# Fitting a nanobody to a hydrophobic patch with an acidic rim

A surface that mixes hydrocarbon with charge poses a double problem. A binder must cover the nonpolar side chains closely, yet supply partners for any carboxylates and backbone groups that it takes away from water. The site considered here, on a ubiquitin-like domain-containing protein from Eubacteriales, is such a surface.

Target sequence: MILVDVRIPAVDATYDFMLDENTPVEQIKMEIIEMVAKQTQSGKPENTEEFMLFSTKEKRQLQGNRTLYEAGIKDGHSLMLV

Starting nanobody: QVQLQESGGGLVQAGDSLRLSCAASGRTSSIRTMGWFRQAPGKEREFVAGISRAFRATHYADFVKGRFTISRDNVKNTVYLQMNSLKPEDTAVYYCAAGYAPSPSEFAYNVDYWGQGTQVTVSS

Co-folded model of the target and the binder:
Amino acid sequence: MILVDVRIPAVDATYDFMLDENTPVEQIKMEIIEMVAKQTQSGKPENTEEFMLFSTKEKRQLQGNRTLYEAGIKDGHSLMLV
Amino acid sequence: QVQLQESGGGLVQAGDSLRLSCAASGRTSSIRTMGWFRQAPGKEREFVAGISRAFRATHYADFVKGRFTISRDNVKNTVYLQMNSLKPEDTAVYYCAAGYAPSPSEFAYNVDYWGQGTQVTVSS
């Protein structure tokens, strides 16, 4: 488990997440989307596959079929969901 | 390549409600945020409200303070502004706006398309 913050411009907010770094990025993305939809009471957005998860430190998009560990994401890193 | 068509403006009395609508057409797939600005006579155009396509998150100018509510229908690419408890100082031309920015607060400073405007007049 690692603690990361995730900036989500679409909701003008940053959230902290405790994430399993051995979980694929695509699943991590879905967990973040579900949490945000619940917090905003907005319902799940359409076309969730179009969201991209970025490492702000590494300035690159994370590949959905890789894990956070394989992408080099560590405790205290910042991510962005766009 | 995006056209915005406002409707719903008019003349009302102080304390009344009014609902504005704006439909987007054309190449709308990249539009991330829609919203409303207004311009009163002799004043600069000012942000009123914005709403993101994702999660329908909203951002309001401070003067709105719970009187106006923005909403959207993502299927129809239409945004609405419900204006309650209208005051004479709300009199302005209201402009629909759309943009590529995903953040509704950043949208206040980064508009890509404008509508023609609709007049709202609030008499005392």

Numbering is sequential along each chain and follows no antibody scheme. Every structure and every verdict on binding here is computed rather than measured.

At the start, Phe55 in the nanobody's CDR2 loop lies against a hydrophobic patch that includes target Ile33, Val36 and Ala37 on a helix. CDR3 meets the target loop running from Pro9 to Asp12. Each design is made from the best one so far, called the reference, and compared with it.

## S103Y

Ser103 in CDR3 touches target Pro9 and hydrogen-bonds to target Asp12. With tyrosine in its place, predicted affinity is lower. No reliable pose emerges, so it is only a guess that the ring is hard to fit beside this loop.

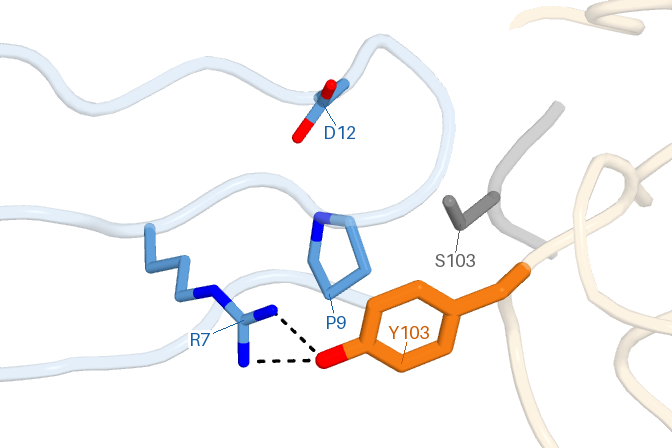
S103Y beside target Arg7, Pro9 and Asp12, with the old side chain gray, the new one orange and target residues blue. In every panel, a dashed line is a polar contact in that particular model; some don't hold up in repeat predictions, and the text doesn't count them.

## A54Y and P102Y

Tyrosines replace Ala54, which rests on target Phe51, and Pro102, which rests on target Pro9. The design comes out behind in the prediction. Its placement is uncertain, and either large ring could be responsible.

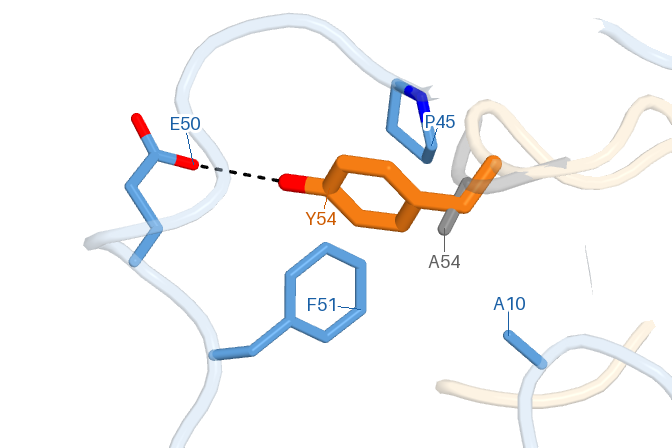
A54Y near target Ala10, Pro45, Glu50 and Phe51.

## S103E and P104I

Ser103, the partner of target Pro9 and Asp12, becomes glutamate, while Pro104, lying against target Ala10 and Asp12, becomes isoleucine. Predicted affinity is essentially unchanged, and the reference stays.

Glu103 still touches target Pro9 but brings a negative charge near target Asp12, and Ile104 finds no steady partner. Binder Ser52 lets go of target Ala10, while binder Arg32 gains hydrogen bonds to the backbone of target Glu50 and Val82. The gains and losses may cancel.

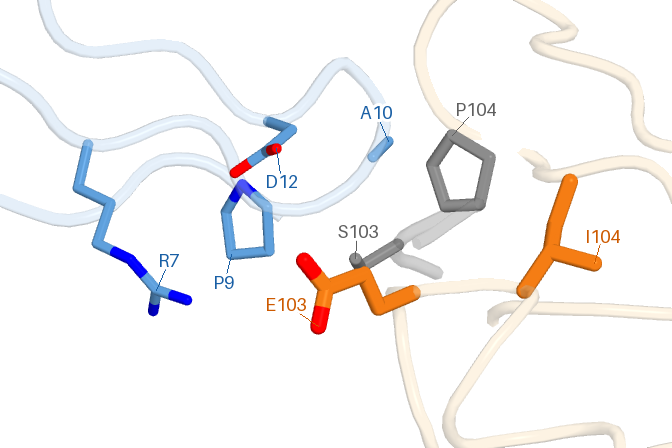
S103E and P104I with target Arg7, Pro9, Ala10 and Asp12.

## A57I

Ala57 in CDR2 touches target Val11. Isoleucine here comes out about level in the prediction and is not kept. It reaches target Ala10 as well, and binder Arg32 again engages the target backbone. Those gains may be offset because binder Ser52 loses target Ala10 and binder Phe55 loses target Val11.

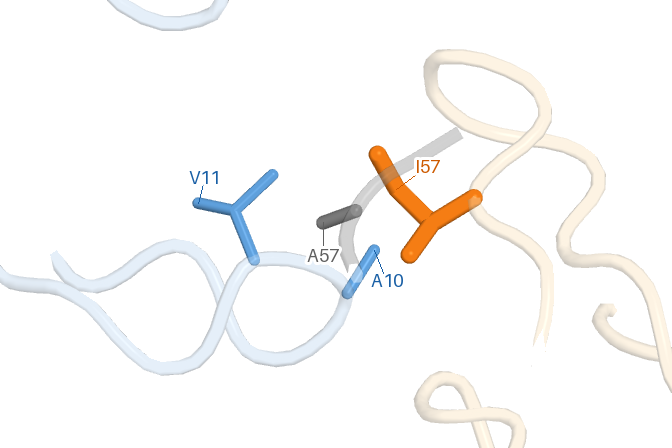
A57I beside target Ala10 and Val11.

## P104L

Leucine replaces Pro104, the CDR3 residue against target Ala10 and Asp12. The mutation is predicted to stabilize the complex, and this design becomes the reference.

Leu104 itself makes no lasting contact, but the pose shifts. Arg32 in CDR1 now hydrogen-bonds to the backbone of target Glu50 and Val82 and lies against target Met52, while binder Ser52 and Ala57 draw away from the target loop. The benefit seems indirect: removing proline's ring may let the nanobody settle differently. Similar arginine bonds appeared in the level designs, so they are probably only part of the explanation.

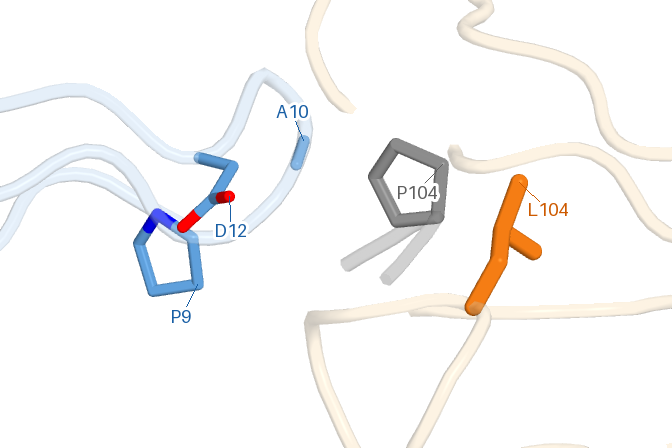
P104L with target Pro9, Ala10 and Asp12.

## A54M and R56H

Ala54, on target Phe51, becomes methionine, and Arg56, which now forms a salt bridge with target Glu46, becomes histidine. Predicted affinity falls.

Met54 reaches target Ala10, Phe51, Leu81 and Val82, but His56 has no steady partner, and binder Arg32 loses its bond to target Val82. The missing salt bridge may outweigh the added packing, although the pair does not separate these effects.

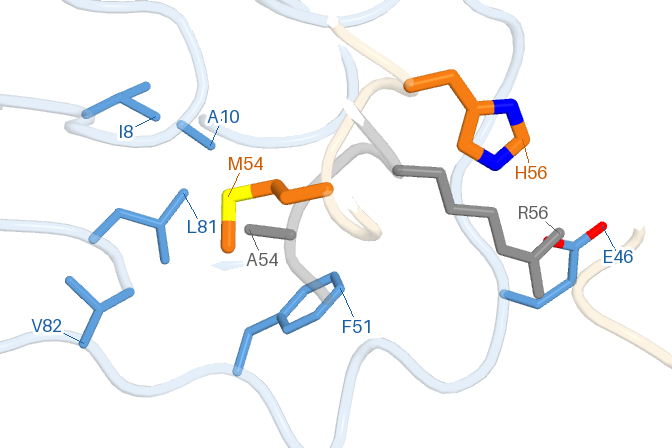
A54M and R56H among target Ala10, Glu46, Phe51, Leu81 and Val82.

## S103L

Ser103, which in this reference touches only target Pro9, becomes leucine. The design comes out far behind in the prediction and cannot be placed with confidence. As with tyrosine, a bulky, largely nonpolar group may be a poor substitute for this small polar one.

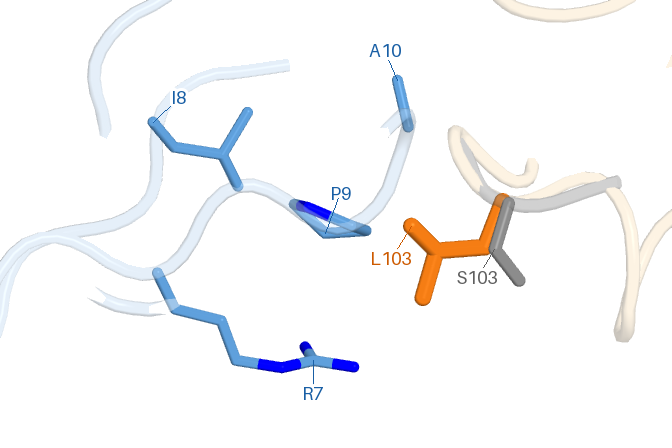
S103L laid onto the earlier design's pose, near target Arg7, Ile8, Pro9 and Ala10.

## R56N

Asparagine replaces Arg56, the salt-bridge partner of target Glu46. This is predicted to destabilize the complex. Asn56 makes no sustained contact, and binder Asn74 loses a hydrogen bond to target Glu50. Like histidine, asparagine probably lacks the reach and charge to pair with target Glu46.

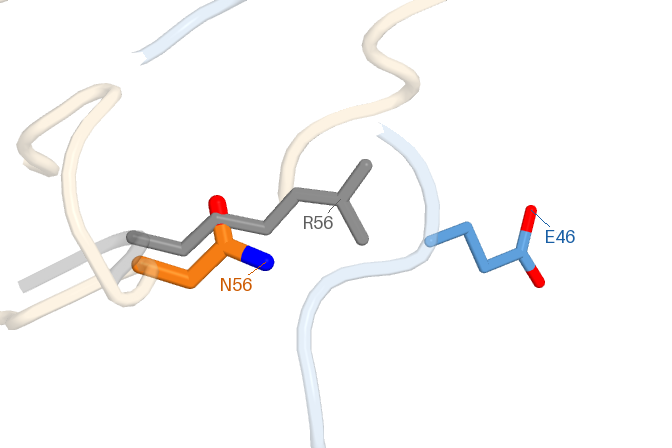
R56N and target Glu46.

## F55W

Phe55 sits among target Ile8, Val11, Ile33, Val36, Ala37, Phe51 and Leu81. When it becomes tryptophan, predicted affinity is much lower. No dependable pose is found, but a plausible reading is that a pocket suited to a phenyl ring cannot take the larger indole.

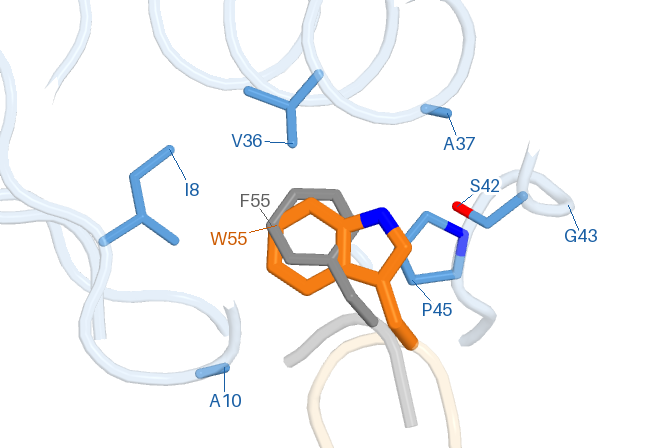
F55W with target Ile8, Ala10, Val36, Ala37 and Pro45.

## R32Y and S103K

Tyrosine replaces Arg32, which bonds to the backbone of target Glu50 and Val82 and touches target Met52. Lysine replaces Ser103, next to target Pro9. Together they are predicted to destabilize the complex severely. The pose is unresolved, so lost hydrogen bonds and a poorly accommodated lysine both remain possible causes.

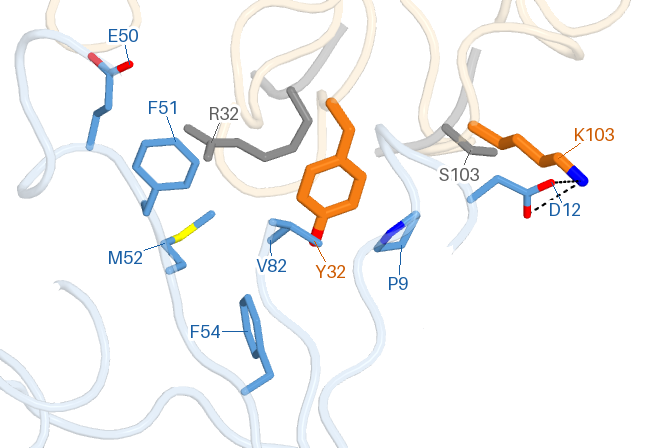
R32Y and S103K with target Pro9, Asp12, Glu50, Met52 and Val82.

## P102L

Pro102 in CDR3, lying against target Pro9 and Val82, becomes leucine. The design comes out behind in the prediction. Leu102 keeps both partners and adds target Met80, while binder Arg32 stops packing against target Val82. Proline's compact, rigid ring may be worth more here than extra reach.

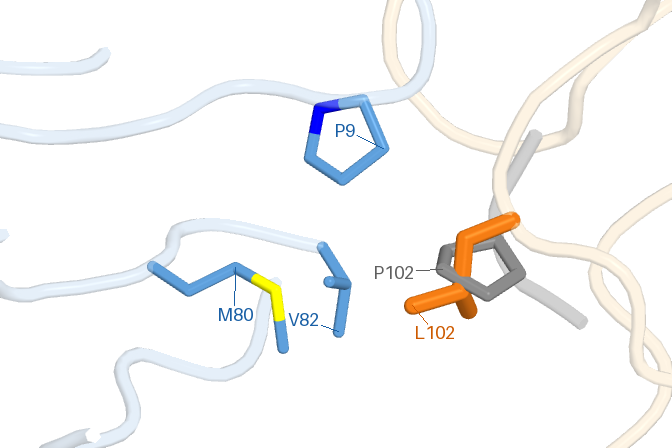
P102L beside target Pro9, Met80 and Val82.

## S52T and R53K

In CDR2, Ser52 only grazes target Ala10, and Arg53 hardly meets target Glu50. With threonine and lysine in their respective places, predicted affinity is higher, and both mutations join P104L in the reference.

Thr52 now rests on target Ala10, and Lys53 forms a salt bridge with target Glu50, which binder Asn74 releases. An added methyl group and a better-placed charge could each help, and neither can be credited alone.

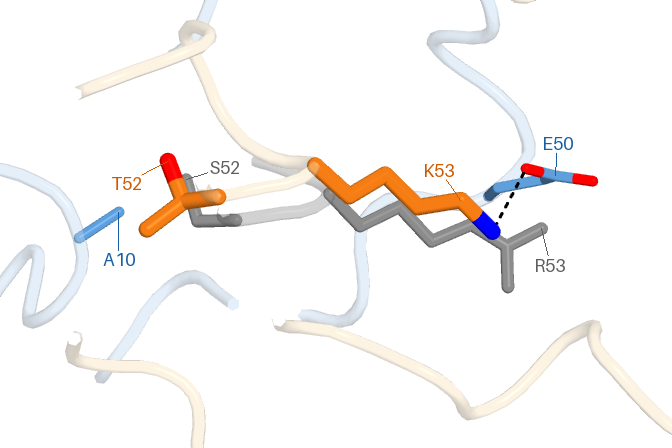
S52T and R53K with target Ala10 and Glu50.

## R32K and R56G

Arg32, bonded to the backbone of target Glu50 and touching target Met52 and Val82, becomes lysine. Arg56, paired with target Glu46, becomes glycine. Predicted affinity drops sharply.

Lys32 merely brushes target Glu50 and Val82, and Gly56 holds nothing. Lysine keeps the charge but lacks arginine's flat, hydrogen-bonding guanidinium group, so the design probably suffers at both positions.

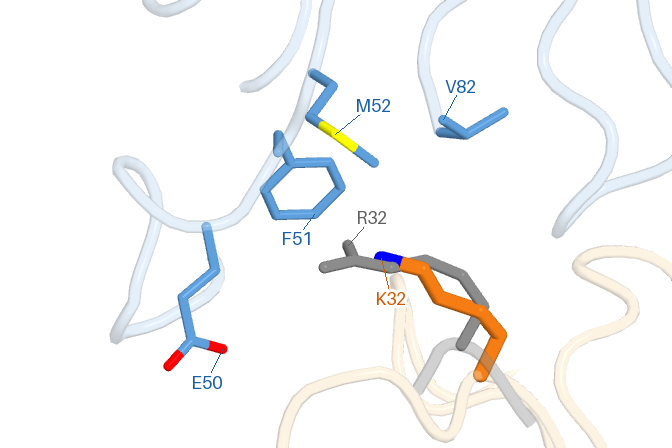
R32K near target Glu50, Phe51, Met52 and Val82.

## T52K

Thr52, against target Ala10, becomes lysine. The prediction puts this design far behind the reference, with no trustworthy pose. A long, charged chain may be ill suited to a close nonpolar contact.

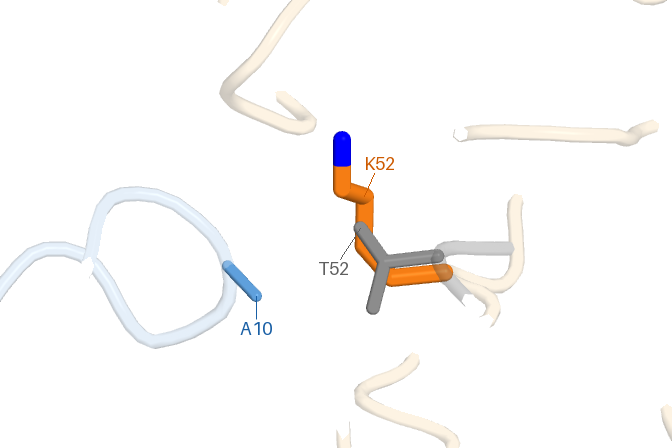
T52K beside target Ala10.

## T52M

The same Thr52, on target Ala10, now becomes methionine. Predicted affinity is lower. Met52 keeps the contact, and binder Pro102 gains a backbone hydrogen bond with target Ala10. However, binder Phe55 loses target Ile8 and Leu81, and binder Arg32 loses target Val82. Even without charge, a long side chain here seems to unseat its neighbors.

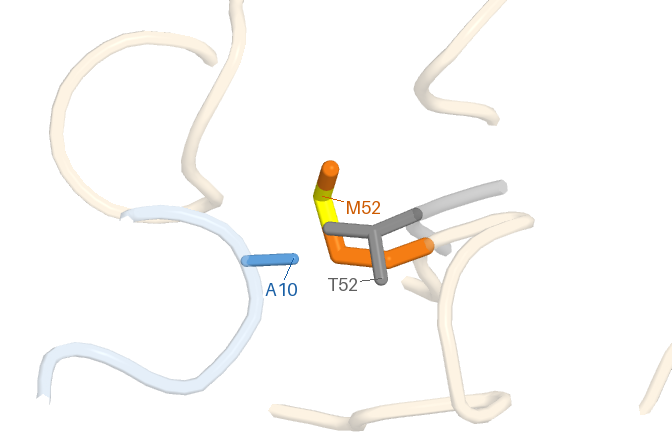
T52M beside target Ala10.

## R32Y

Tyrosine again replaces Arg32, this time alone, where it bonds to the backbone of target Glu50 and touches target Met52 and Val82. The mutation is predicted to destabilize the complex.

Tyr32 preserves the packing but not the hydrogen bond, and binder Lys53 loses its salt bridge to target Glu50. As with lysine at position 32, the loss of arginine's polar contact is a likely cost.

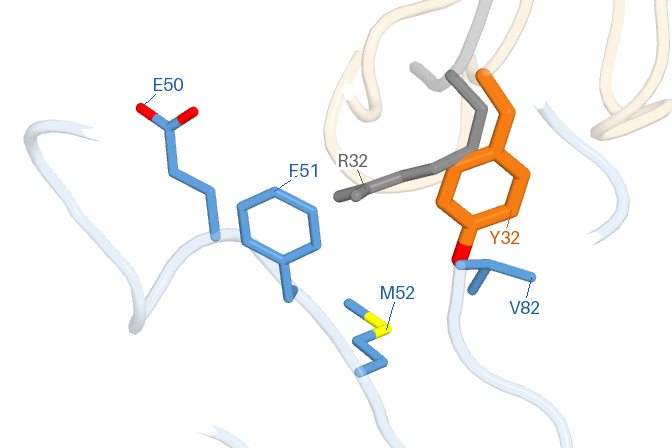
R32Y near target Glu50, Phe51, Met52 and Val82.

## A54L

Ala54, resting on target Phe51, becomes leucine. The design comes out ahead in the prediction and becomes the reference.

Leu54 covers target Phe51 and Leu81, taking over contacts from binder Phe55. Binder Arg32 and Lys53 also reach target Phe51, and binder Ser29 meets target Glu50. Leucine probably fills nonpolar space that alanine leaves open. Methionine and tyrosine here came with other mutations, so their results do not show that this position must stay small.

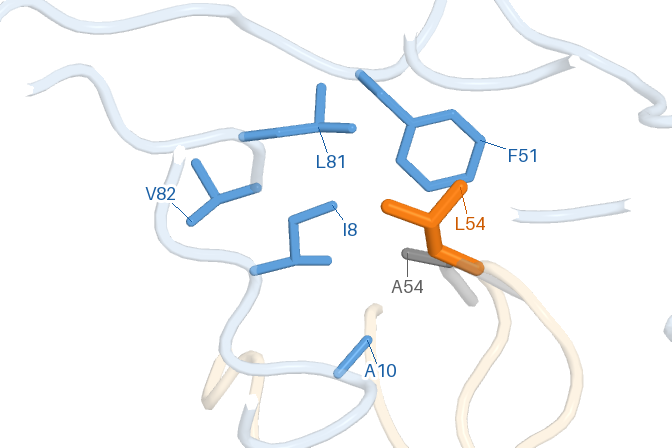
A54L among target Ile8, Ala10, Phe51, Leu81 and Val82.

## S52T, R53K, A54L and P104L together

The best design overall carries these four mutations, and its predicted affinity is much higher than that of the starting nanobody.

Final sequence: QVQLQESGGGLVQAGDSLRLSCAASGRTSSIRTMGWFRQAPGKEREFVAGITKLFRATHYADFVKGRFTISRDNVKNTVYLQMNSLKPEDTAVYYCAAGYAPSLSEFAYNVDYWGQGTQVTVSS

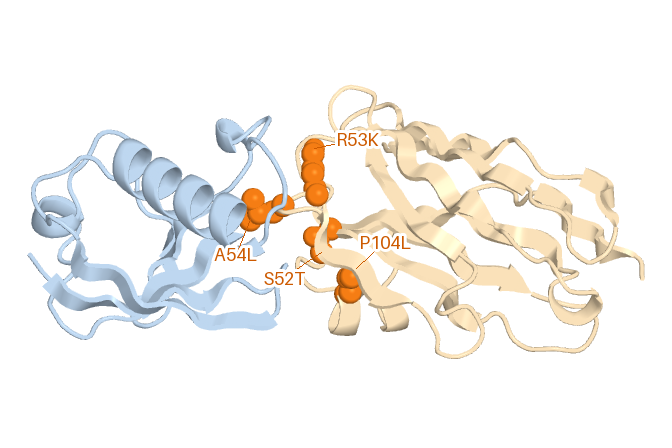
The whole final complex, with the target pale blue, the binder pale orange and side chains that differ from the start as orange spheres.

## What this target wants from a binder

The predictions favor a fitted hydrophobic center in CDR2. Binder Phe55 lies against target Ile8, Val11 and the helix, with binder Leu54 covering target Phe51 and Leu81. A compact residue such as threonine at binder position 52 suits target Ala10.

Around that center they favor long, basic side chains: binder Lys53 for target Glu50, binder Arg56 for target Glu46 and the backbone of target Ser42, and binder Arg32 for the backbone of target Glu50. In CDR3 they favor Pro102 and Ser103 against target Pro9, and leucine over proline at position 104, apparently for its effect on the pose.

The changes to avoid, on these predictions, are tryptophan at binder position 55, long side chains at 52, leucine at 102, bulky nonpolar groups at 103, and replacement of Arg32 or Arg56.